Student: Which surface of the target does this antibody Fv cover?

Tutor: The target is the RQC P-site tRNA stabilizing factor from the Terrabacteria group. The site runs along a loop, a helix and a strand near its C-terminus, with a small N-terminal patch alongside. All structures and outcomes here come from computation, not experiment.

Student: The target sequence is: MRLDKFLKVSRLIKRRTVANEVSDTGRVFVNGNPAKPAKQVKEGDVIRIEYANRAVTAKILKVPANNVSVQEAPTLYEIIE

The starting binder is: VH: QVQLVQSGAEVKKPGASVKVSCKASGYNFTKSVINWMRQAPGQGLEWMGWIVPPRSETTYADKFQGRVTFTLDTSISTAYMELSRLRSDDTAVYYCARPFPSSSSDDDSDIWGQGTLVTVSS VL: DVVMTQSPLSLPVTLGQPASISCRSSQSLLDSDGNTFLHWYLQKPGQSPQLLIYEVSNRFSGVPDRFSGSGSGTDFTLKISRVEAEDVGVYYCMQASSVPLTFGQGTKLEIK

A model of the two together, with the target as the first chain:
Amino acid sequence: MRLDKFLKVSRLIKRRTVANEVSDTGRVFVNGNPAKPAKQVKEGDVIRIEYANRAVTAKILKVPANNVSVQEAPTLYEIIE
Amino acid sequence: QVQLVQSGAEVKKPGASVKVSCKASGYNFTKSVINWMRQAPGQGLEWMGWIVPPRSETTYADKFQGRVTFTLDTSISTAYMELSRLRSDDTAVYYCARPFPSSSSDDDSDIWGQGTLVTVSS
Amino acid sequence: DVVMTQSPLSLPVTLGQPASISCRSSQSLLDSDGNTFLHWYLQKPGQSPQLLIYEVSNRFSGVPDRFSGSGSGTDFTLKISRVEAEDVGVYYCMQASSVPLTFGQGTKLEIK
Repeated sequence: MRLDKFLKVSRLIKRRTVANEVSDTGRVFVNGNPAKPAKQVKEGDVIRIEYANRAVTAKILKVPANNVSVQEAPTLYEIIE
Repeated sequence: QVQLVQSGAEVKKPGASVKVSCKASGYNFTKSVINWMRQAPGQGLEWMGWIVPPRSETTYADKFQGRVTFTLDTSISTAYMELSRLRSDDTAVYYCARPFPSSSSDDDSDIWGQGTLVTVSS
Repeated sequence: DVVMTQSPLSLPVTLGQPASISCRSSQSLLDSDGNTFLHWYLQKPGQSPQLLIYEVSNRFSGVPDRFSGSGSGTDFTLKISRVEAEDVGVYYCMQASSVPLTFGQGTKLEIK
């Protein structure tokens, strides 16, 4: 699955944010390397998302074939910071 | 086999807090979110939020933000919902549920707890 | 928030006759992959809700084939081809396409 699709499907990039934490997604890393939206991701990959004042690090637990319900989305990854 | 079993009914005064337990058995507790819903007498179902085992990531419905806290004890496969500053309109049956369908689970069970009546009266 | 609107809210039916329940969402539930996370529940008197139909039209395990679901986008329908006494209760539609999860108001089915 493409990185950009996985981020959307998993809701790791949430549309609703606190205003003082809002930034454009500046940089996304897969396994420590800067990654383009088209990067293919798999189970076990580690995604790091850098925001203006914090970062989120997550391990991919499952890559679904397509979109999932909002209830399943958080089960696709584990926050590891 | 697959079950969510909740704690018993509670009677509380306004301003108090209540903590409802939800014990999971028969499946891998860490593979699915736990939803919390409530139903006031004669009313419809209302989603309160969810918690994601094992790291206890929570999402709360805006209506309950600041009054509700979800927690876990993964050693006993149990989720908790605590609602504070109770009002008379918090009188309801409270449910925990595991979502279906889930691509993370191999079982096809639709699982709701039996419900916990919380009565808030002066 | 996605508002789910059911009609009718009260549905008296003669045994053996068909019943139909409408559910409308305030915005499309169709996602970019063609999935629609719209579910139907029955809450029998004194019981927890139980799943009948998931993802618009799929019957949950053990649900009789007299129950069917249909619809797309914003308009959904639950049908019971021949109502039986055990079908009494409150029917809810629910969407799991966006947060918060939202339910319809419920449709109370009664035998008249």

Tutor: Numbering runs sequentially along each chain, not by an antibody scheme. Binder residues are marked VH or VL, and unmarked numbered residues are the target's.

Student: Would VH Ser102Trp, in CDR-H3, be a step backward?

Tutor: The starting binder has no reliable docked position, so the serine's partners are unknown. Yes, predicted binding worsens, and serine stays. The variant cannot be placed reliably either, so contacts offer no explanation.

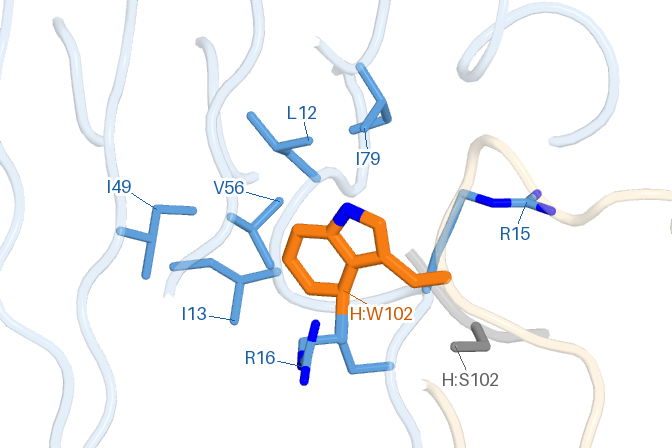
VH Ser102Trp near target Leu12, Ile13 and Arg15, with the old binder laid onto the new pose, the old side chain gray, the new one orange and target residues blue. Each close-up shows one of several predicted models, with close polar atoms joined by dashes; only those that persist from model to model count as bonds in the text.

Student: Would VH Arg55Lys, in CDR-H2, count as affinity-maturing?

Tutor: The arginine's partners are equally uncertain. No, it erodes predicted affinity and is dropped. The pose remains unresolved, though positive charge alone apparently cannot replace arginine.

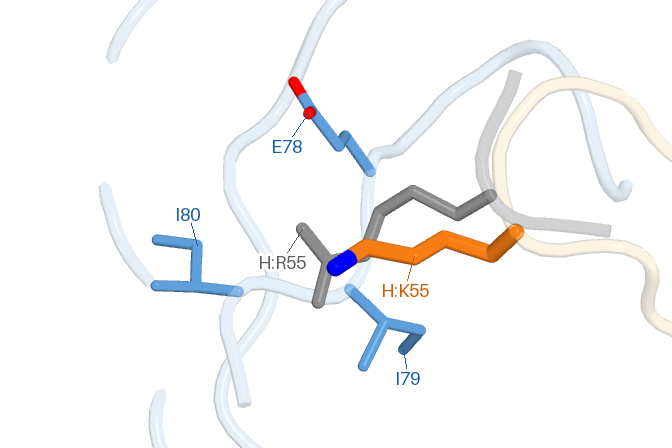
VH Arg55Lys near target Glu78, Ile79 and Ile80.

Student: Can VH Pro101Leu, in CDR-H3, out-bind the starting design?

Tutor: No contacts can be assigned to the proline. Yes, the variant is predicted to bind better, and it becomes the working design. A credible pose emerges, with leucine against Glu72. Added nonpolar surface or a freer backbone may help the loop settle.

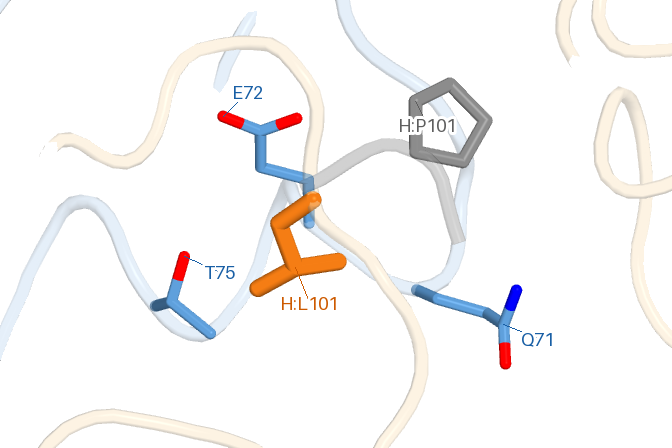
VH Pro101Leu with target Gln71, Glu72 and Thr75.

Student: What's the verdict on VL Leu101Phe, in CDR-L3?

Tutor: This leucine rests against Gln71. The verdict is unfavourable, with far weaker predicted binding, so leucine stays. The pose becomes uncertain, perhaps because a rigid ring cannot fit beside Gln71.

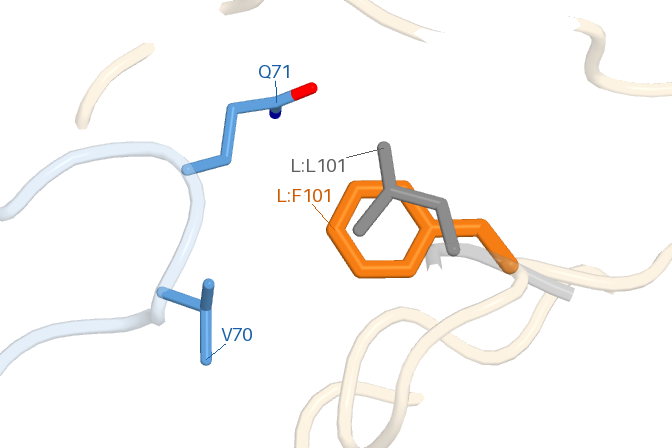
VL Leu101Phe beside target Val70 and Gln71.

Student: What happens to binding with VH Ser103Trp?

Tutor: This CDR-H3 serine hydrogen-bonds to Glu72 and, through its backbone, to Lys62. Predicted binding deteriorates sharply, and the mutation is discarded. No dependable pose remains. Tryptophan probably crowds a tight polar spot.

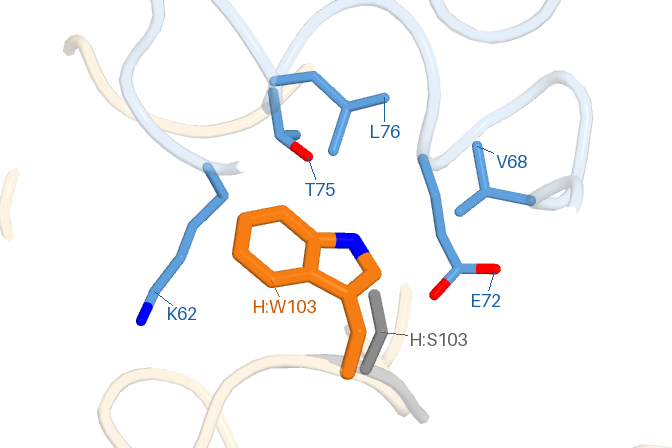
VH Ser103Trp among target Lys62, Val68 and Glu72.

Student: Explain what VL Phe37Gly does to binding.

Tutor: The CDR-L1 ring lies against Val68 and Ser69. Removing it greatly impairs modelled binding, so it stays. The variant has no clear placement, plausibly because glycine leaves a gap against the target loop.

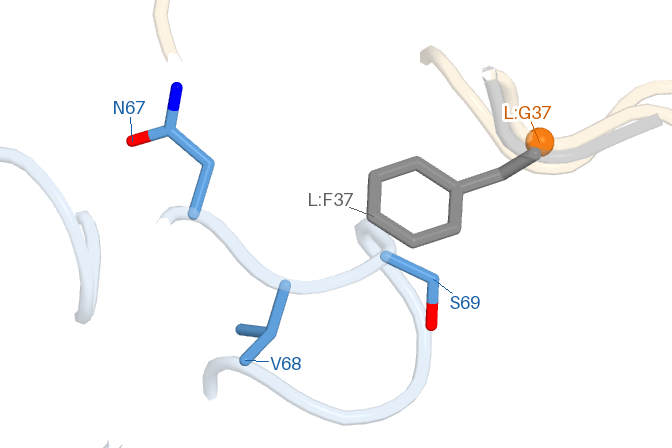
VL Phe37Gly, laid onto the earlier design's pose, with target Asn67, Val68 and Ser69.

Student: Would VH Trp50Glu + VL Phe37Val be a step backward?

Tutor: The CDR-H2 tryptophan covers Val70 and Gln71, and the phenylalanine covers Val68 and Ser69. Yes, predicted binding worsens greatly, and neither mutation is kept. The pose is again unreliable. Losing two aromatic surfaces is the likely cause, but their shares cannot be separated.

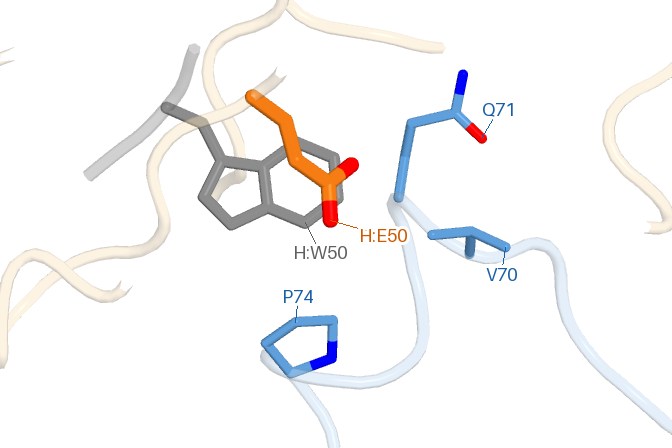
VH Trp50Glu with target Val70, Gln71 and Pro74.

Student: Would VH Pro54Leu + VL Ser32Asp mature affinity?

Tutor: The CDR-H2 proline only grazes Glu78, while the CDR-L1 serine hydrogen-bonds to Asn67. Yes, predicted affinity rises, and both mutations enter the working design. Leucine presses against Glu78, and aspartate keeps the Asn67 bond while adding a salt bridge to Lys8. VH Arg55 also gains hydrogen bonds to Tyr77 and the backbones of Pro74 and Tyr77. Fuller packing and charge pairing may both contribute.

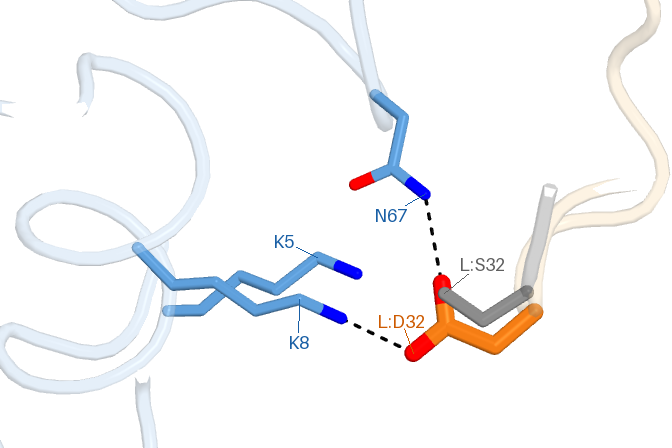
VL Ser32Asp near target Lys5, Lys8 and Asn67.

Student: Can VH Arg55Tyr out-bind the working design?

Tutor: Besides making those hydrogen bonds, arginine lies along Pro74, Tyr77 and Ile79. Yes, in the predictions it can, and tyrosine is carried forward. It loses the bonds to Tyr77, but keeps the Pro74 backbone bond and extends the packing to Glu78. VH Ser103 gains a backbone bond to Glu72. A broad ring with a hydroxyl seems to suit this partly hydrophobic surface.

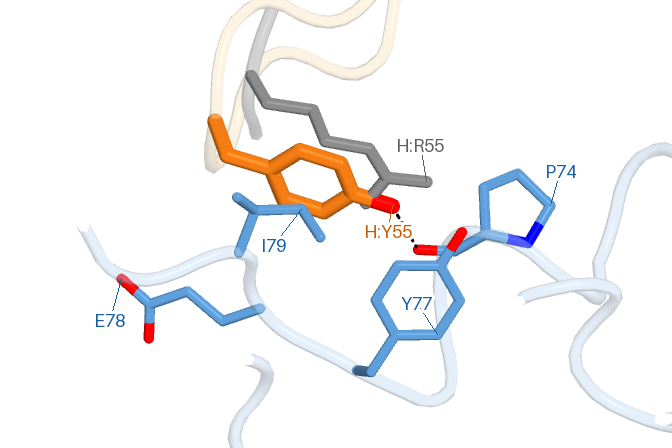
VH Arg55Tyr with target Pro74, Tyr77, Glu78 and Ile79.

Student: What's the verdict on VH Val33Ile + VL Asn35Ser?

Tutor: The CDR-H1 valine brushes Gln71, Pro74 and Thr75, and the CDR-L1 asparagine skims Asn66 and Asn67. The verdict is favourable: predicted binding improves, and both are kept. Isoleucine settles against Gln71, while serine hardly reaches Asn67. VL Asp33 loses its Lys5 salt bridge and Asn66 contact. Better packing may outweigh those losses, though neither mutation is assessed alone.

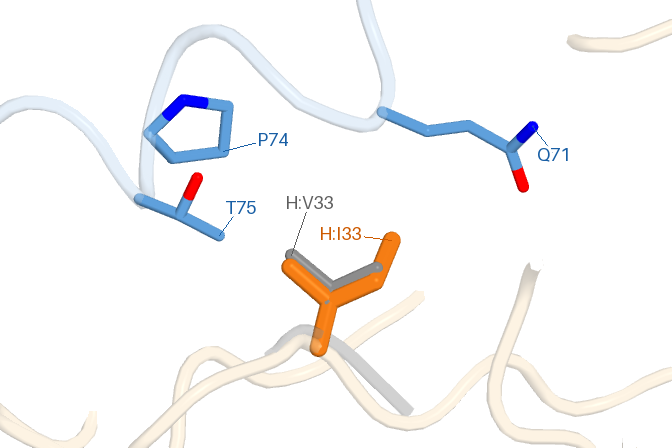
VH Val33Ile beside target Gln71, Pro74 and Thr75.

Student: What happens when the binder carries VH Ile33Pro + VH Ser105Met?

Tutor: Isoleucine sits against Gln71, and the CDR-H3 serine just reaches Lys62. Binding is expected to deteriorate badly, so both are dropped. Proline contacts Thr75 instead, and methionine finds no stable partner. VH Ser103 gains a bond to Lys62, but VH Tyr55 loses its packing against Pro74. The lost packing may explain the pair's cost.

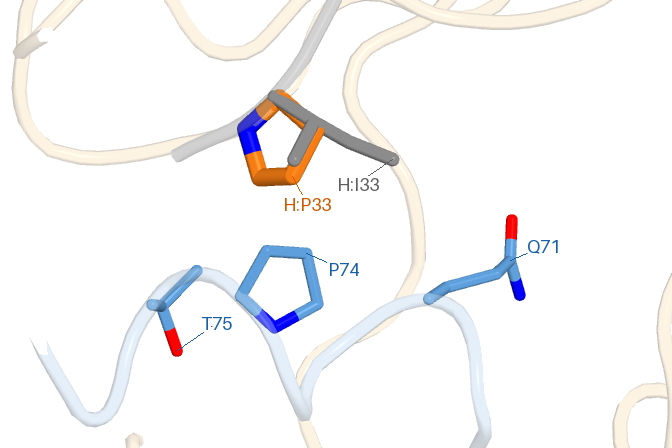
VH Ile33Pro with target Gln71, Pro74 and Thr75.

Student: Explain what VH Tyr55Arg + VH Leu101Pro does.

Tutor: Tyrosine spans Pro74 and Tyr77 through Ile79, and leucine meets Glu72. Restoring the original residues impairs predicted binding, so the working design stands. Arginine regains its Tyr77 bonds but packs only against Tyr77 and Ile79, while proline scarcely meets Glu72. VH Ser102 loses its backbone bond to Glu72, although VH Ser103 gains a bond to Lys62. As in the earlier single steps, fuller packing seems preferable.

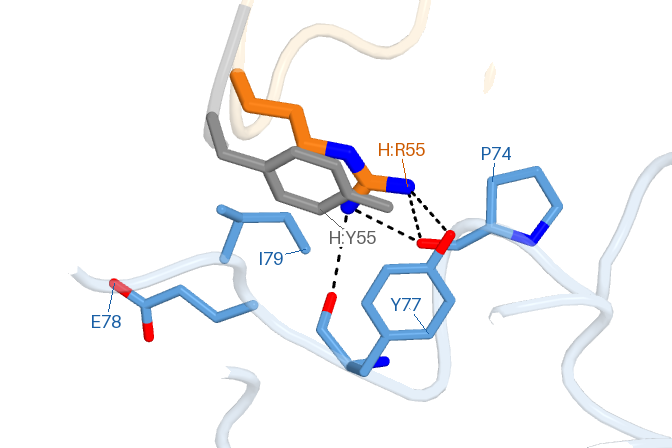
VH Tyr55Arg with target Pro74, Tyr77, Glu78 and Ile79.

Student: Would VL Ser98Glu be a step backward?

Tutor: This CDR-L3 serine only brushes Val70. No, the prediction is more like standing still, and serine stays. Glutamate makes the same glancing contact, which probably explains the tie.

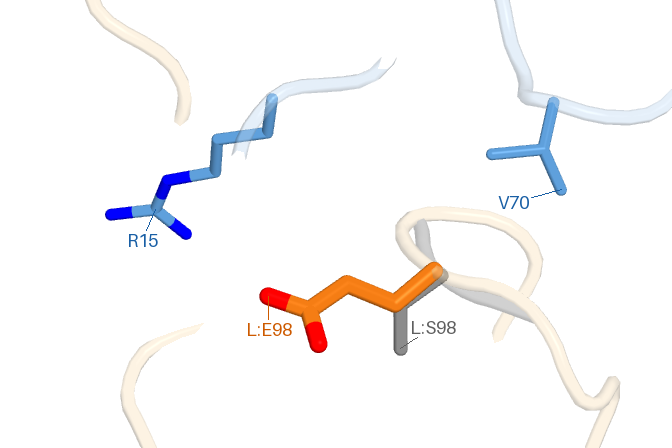
VL Ser98Glu near target Arg15 and Val70.

Student: Would VL Leu101Asp be considered affinity-maturing?

Tutor: The leucine still rests against Gln71. No, it severely erodes predicted affinity and is rejected. Aspartate touches Gln71 and even hydrogen-bonds to it, while VH Tyr55 loses its Pro74 packing. Burying a charge probably costs more than the new bond repays.

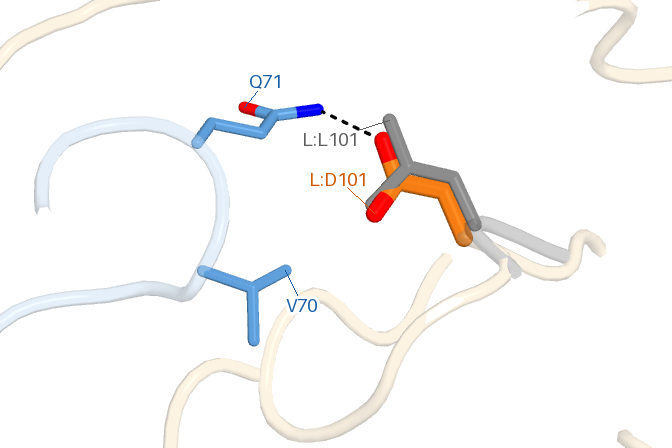
VL Leu101Asp beside target Val70 and Gln71.

Student: Can VH Ser103Asn out-bind the working design?

Tutor: Serine bonds to Lys62 and Glu72 through its backbone, and to Glu72 through its hydroxyl. No, the prediction is a tie, so serine remains. Asparagine keeps equivalent bonds and adds packing against Val68 and Glu72. VH Leu101 gains contact with Gln71, but VH Ser102 loses its Glu72 bond, so the changes may cancel.

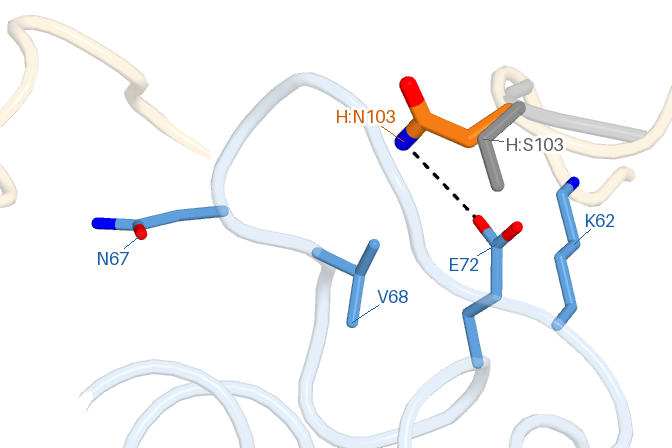
VH Ser103Asn among target Lys62, Val68 and Glu72.

Student: What's the verdict on VH Val52Ile + VL Leu101Glu?

Tutor: The CDR-H2 valine contacts Pro74, and the leucine contacts Gln71. The verdict is unfavourable, with much weaker computed binding, and neither is kept. Both replacements retain those contacts, and glutamate hydrogen-bonds to Gln71. However, VH Asn35 loses its own Gln71 bond, and VH Tyr55 its Pro74 packing. The aspartate result suggests buried charge again, though isoleucine may contribute.

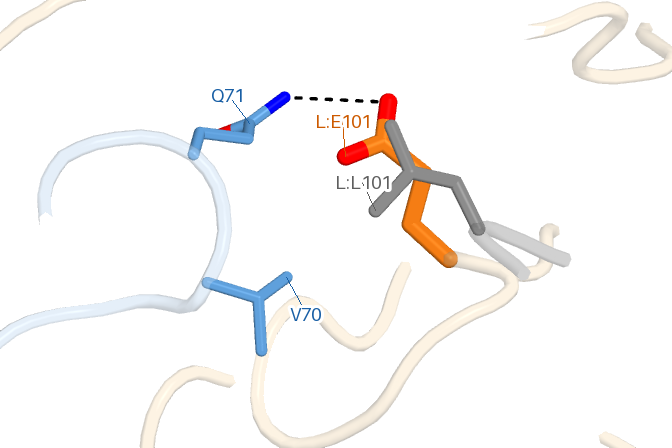
VL Leu101Glu beside target Val70 and Gln71.

Student: Which design is best overall?

Tutor: The one carrying VH Val33Ile + VH Pro54Leu + VH Arg55Tyr + VH Pro101Leu + VL Ser32Asp + VL Asn35Ser. It has a confidently modelled interface and is predicted to bind far better than the start.

Its sequence is: VH: QVQLVQSGAEVKKPGASVKVSCKASGYNFTKSIINWMRQAPGQGLEWMGWIVPLYSETTYADKFQGRVTFTLDTSISTAYMELSRLRSDDTAVYYCARPFLSSSSDDDSDIWGQGTLVTVSS VL: DVVMTQSPLSLPVTLGQPASISCRSSQSLLDDDGSTFLHWYLQKPGQSPQLLIYEVSNRFSGVPDRFSGSGSGTDFTLKISRVEAEDVGVYYCMQASSVPLTFGQGTKLEIK

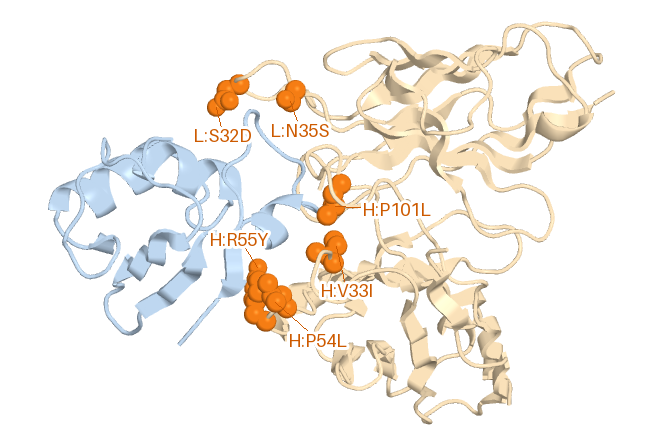
The whole final complex, with the target pale blue, the binder pale orange and side chains that differ from the start as orange spheres.

Student: What does this target want from a binder?

Tutor: The predictions favour snug, uncharged packing around Val70 and Gln71. VH Trp50 covers both, while VH Ile33 and VL Leu101 flank Gln71 and VH Asn35 hydrogen-bonds to it. On either side they favour aromatic rings: VL Phe37 against Asn67 through Ser69, and VH Tyr55 across Pro74 and Tyr77 through Ile79, with VH Leu54 beside it on Glu78.

At Glu72 they favour leucine at VH 101 and a small polar residue at VH 103, either serine or asparagine. Negative charge appears to suit CDR-L1, where VL Asp31, VL Asp32 and VL Asp33 hydrogen-bond to Asn67, and VL Asp32 pairs with Lys8.

They disfavour acids or phenylalanine at VL 101, tryptophan at VH 102 or VH 103, and stripping away the aromatic contacts. An extra hydrogen bond seems a poor trade for a well-fitted nonpolar side chain.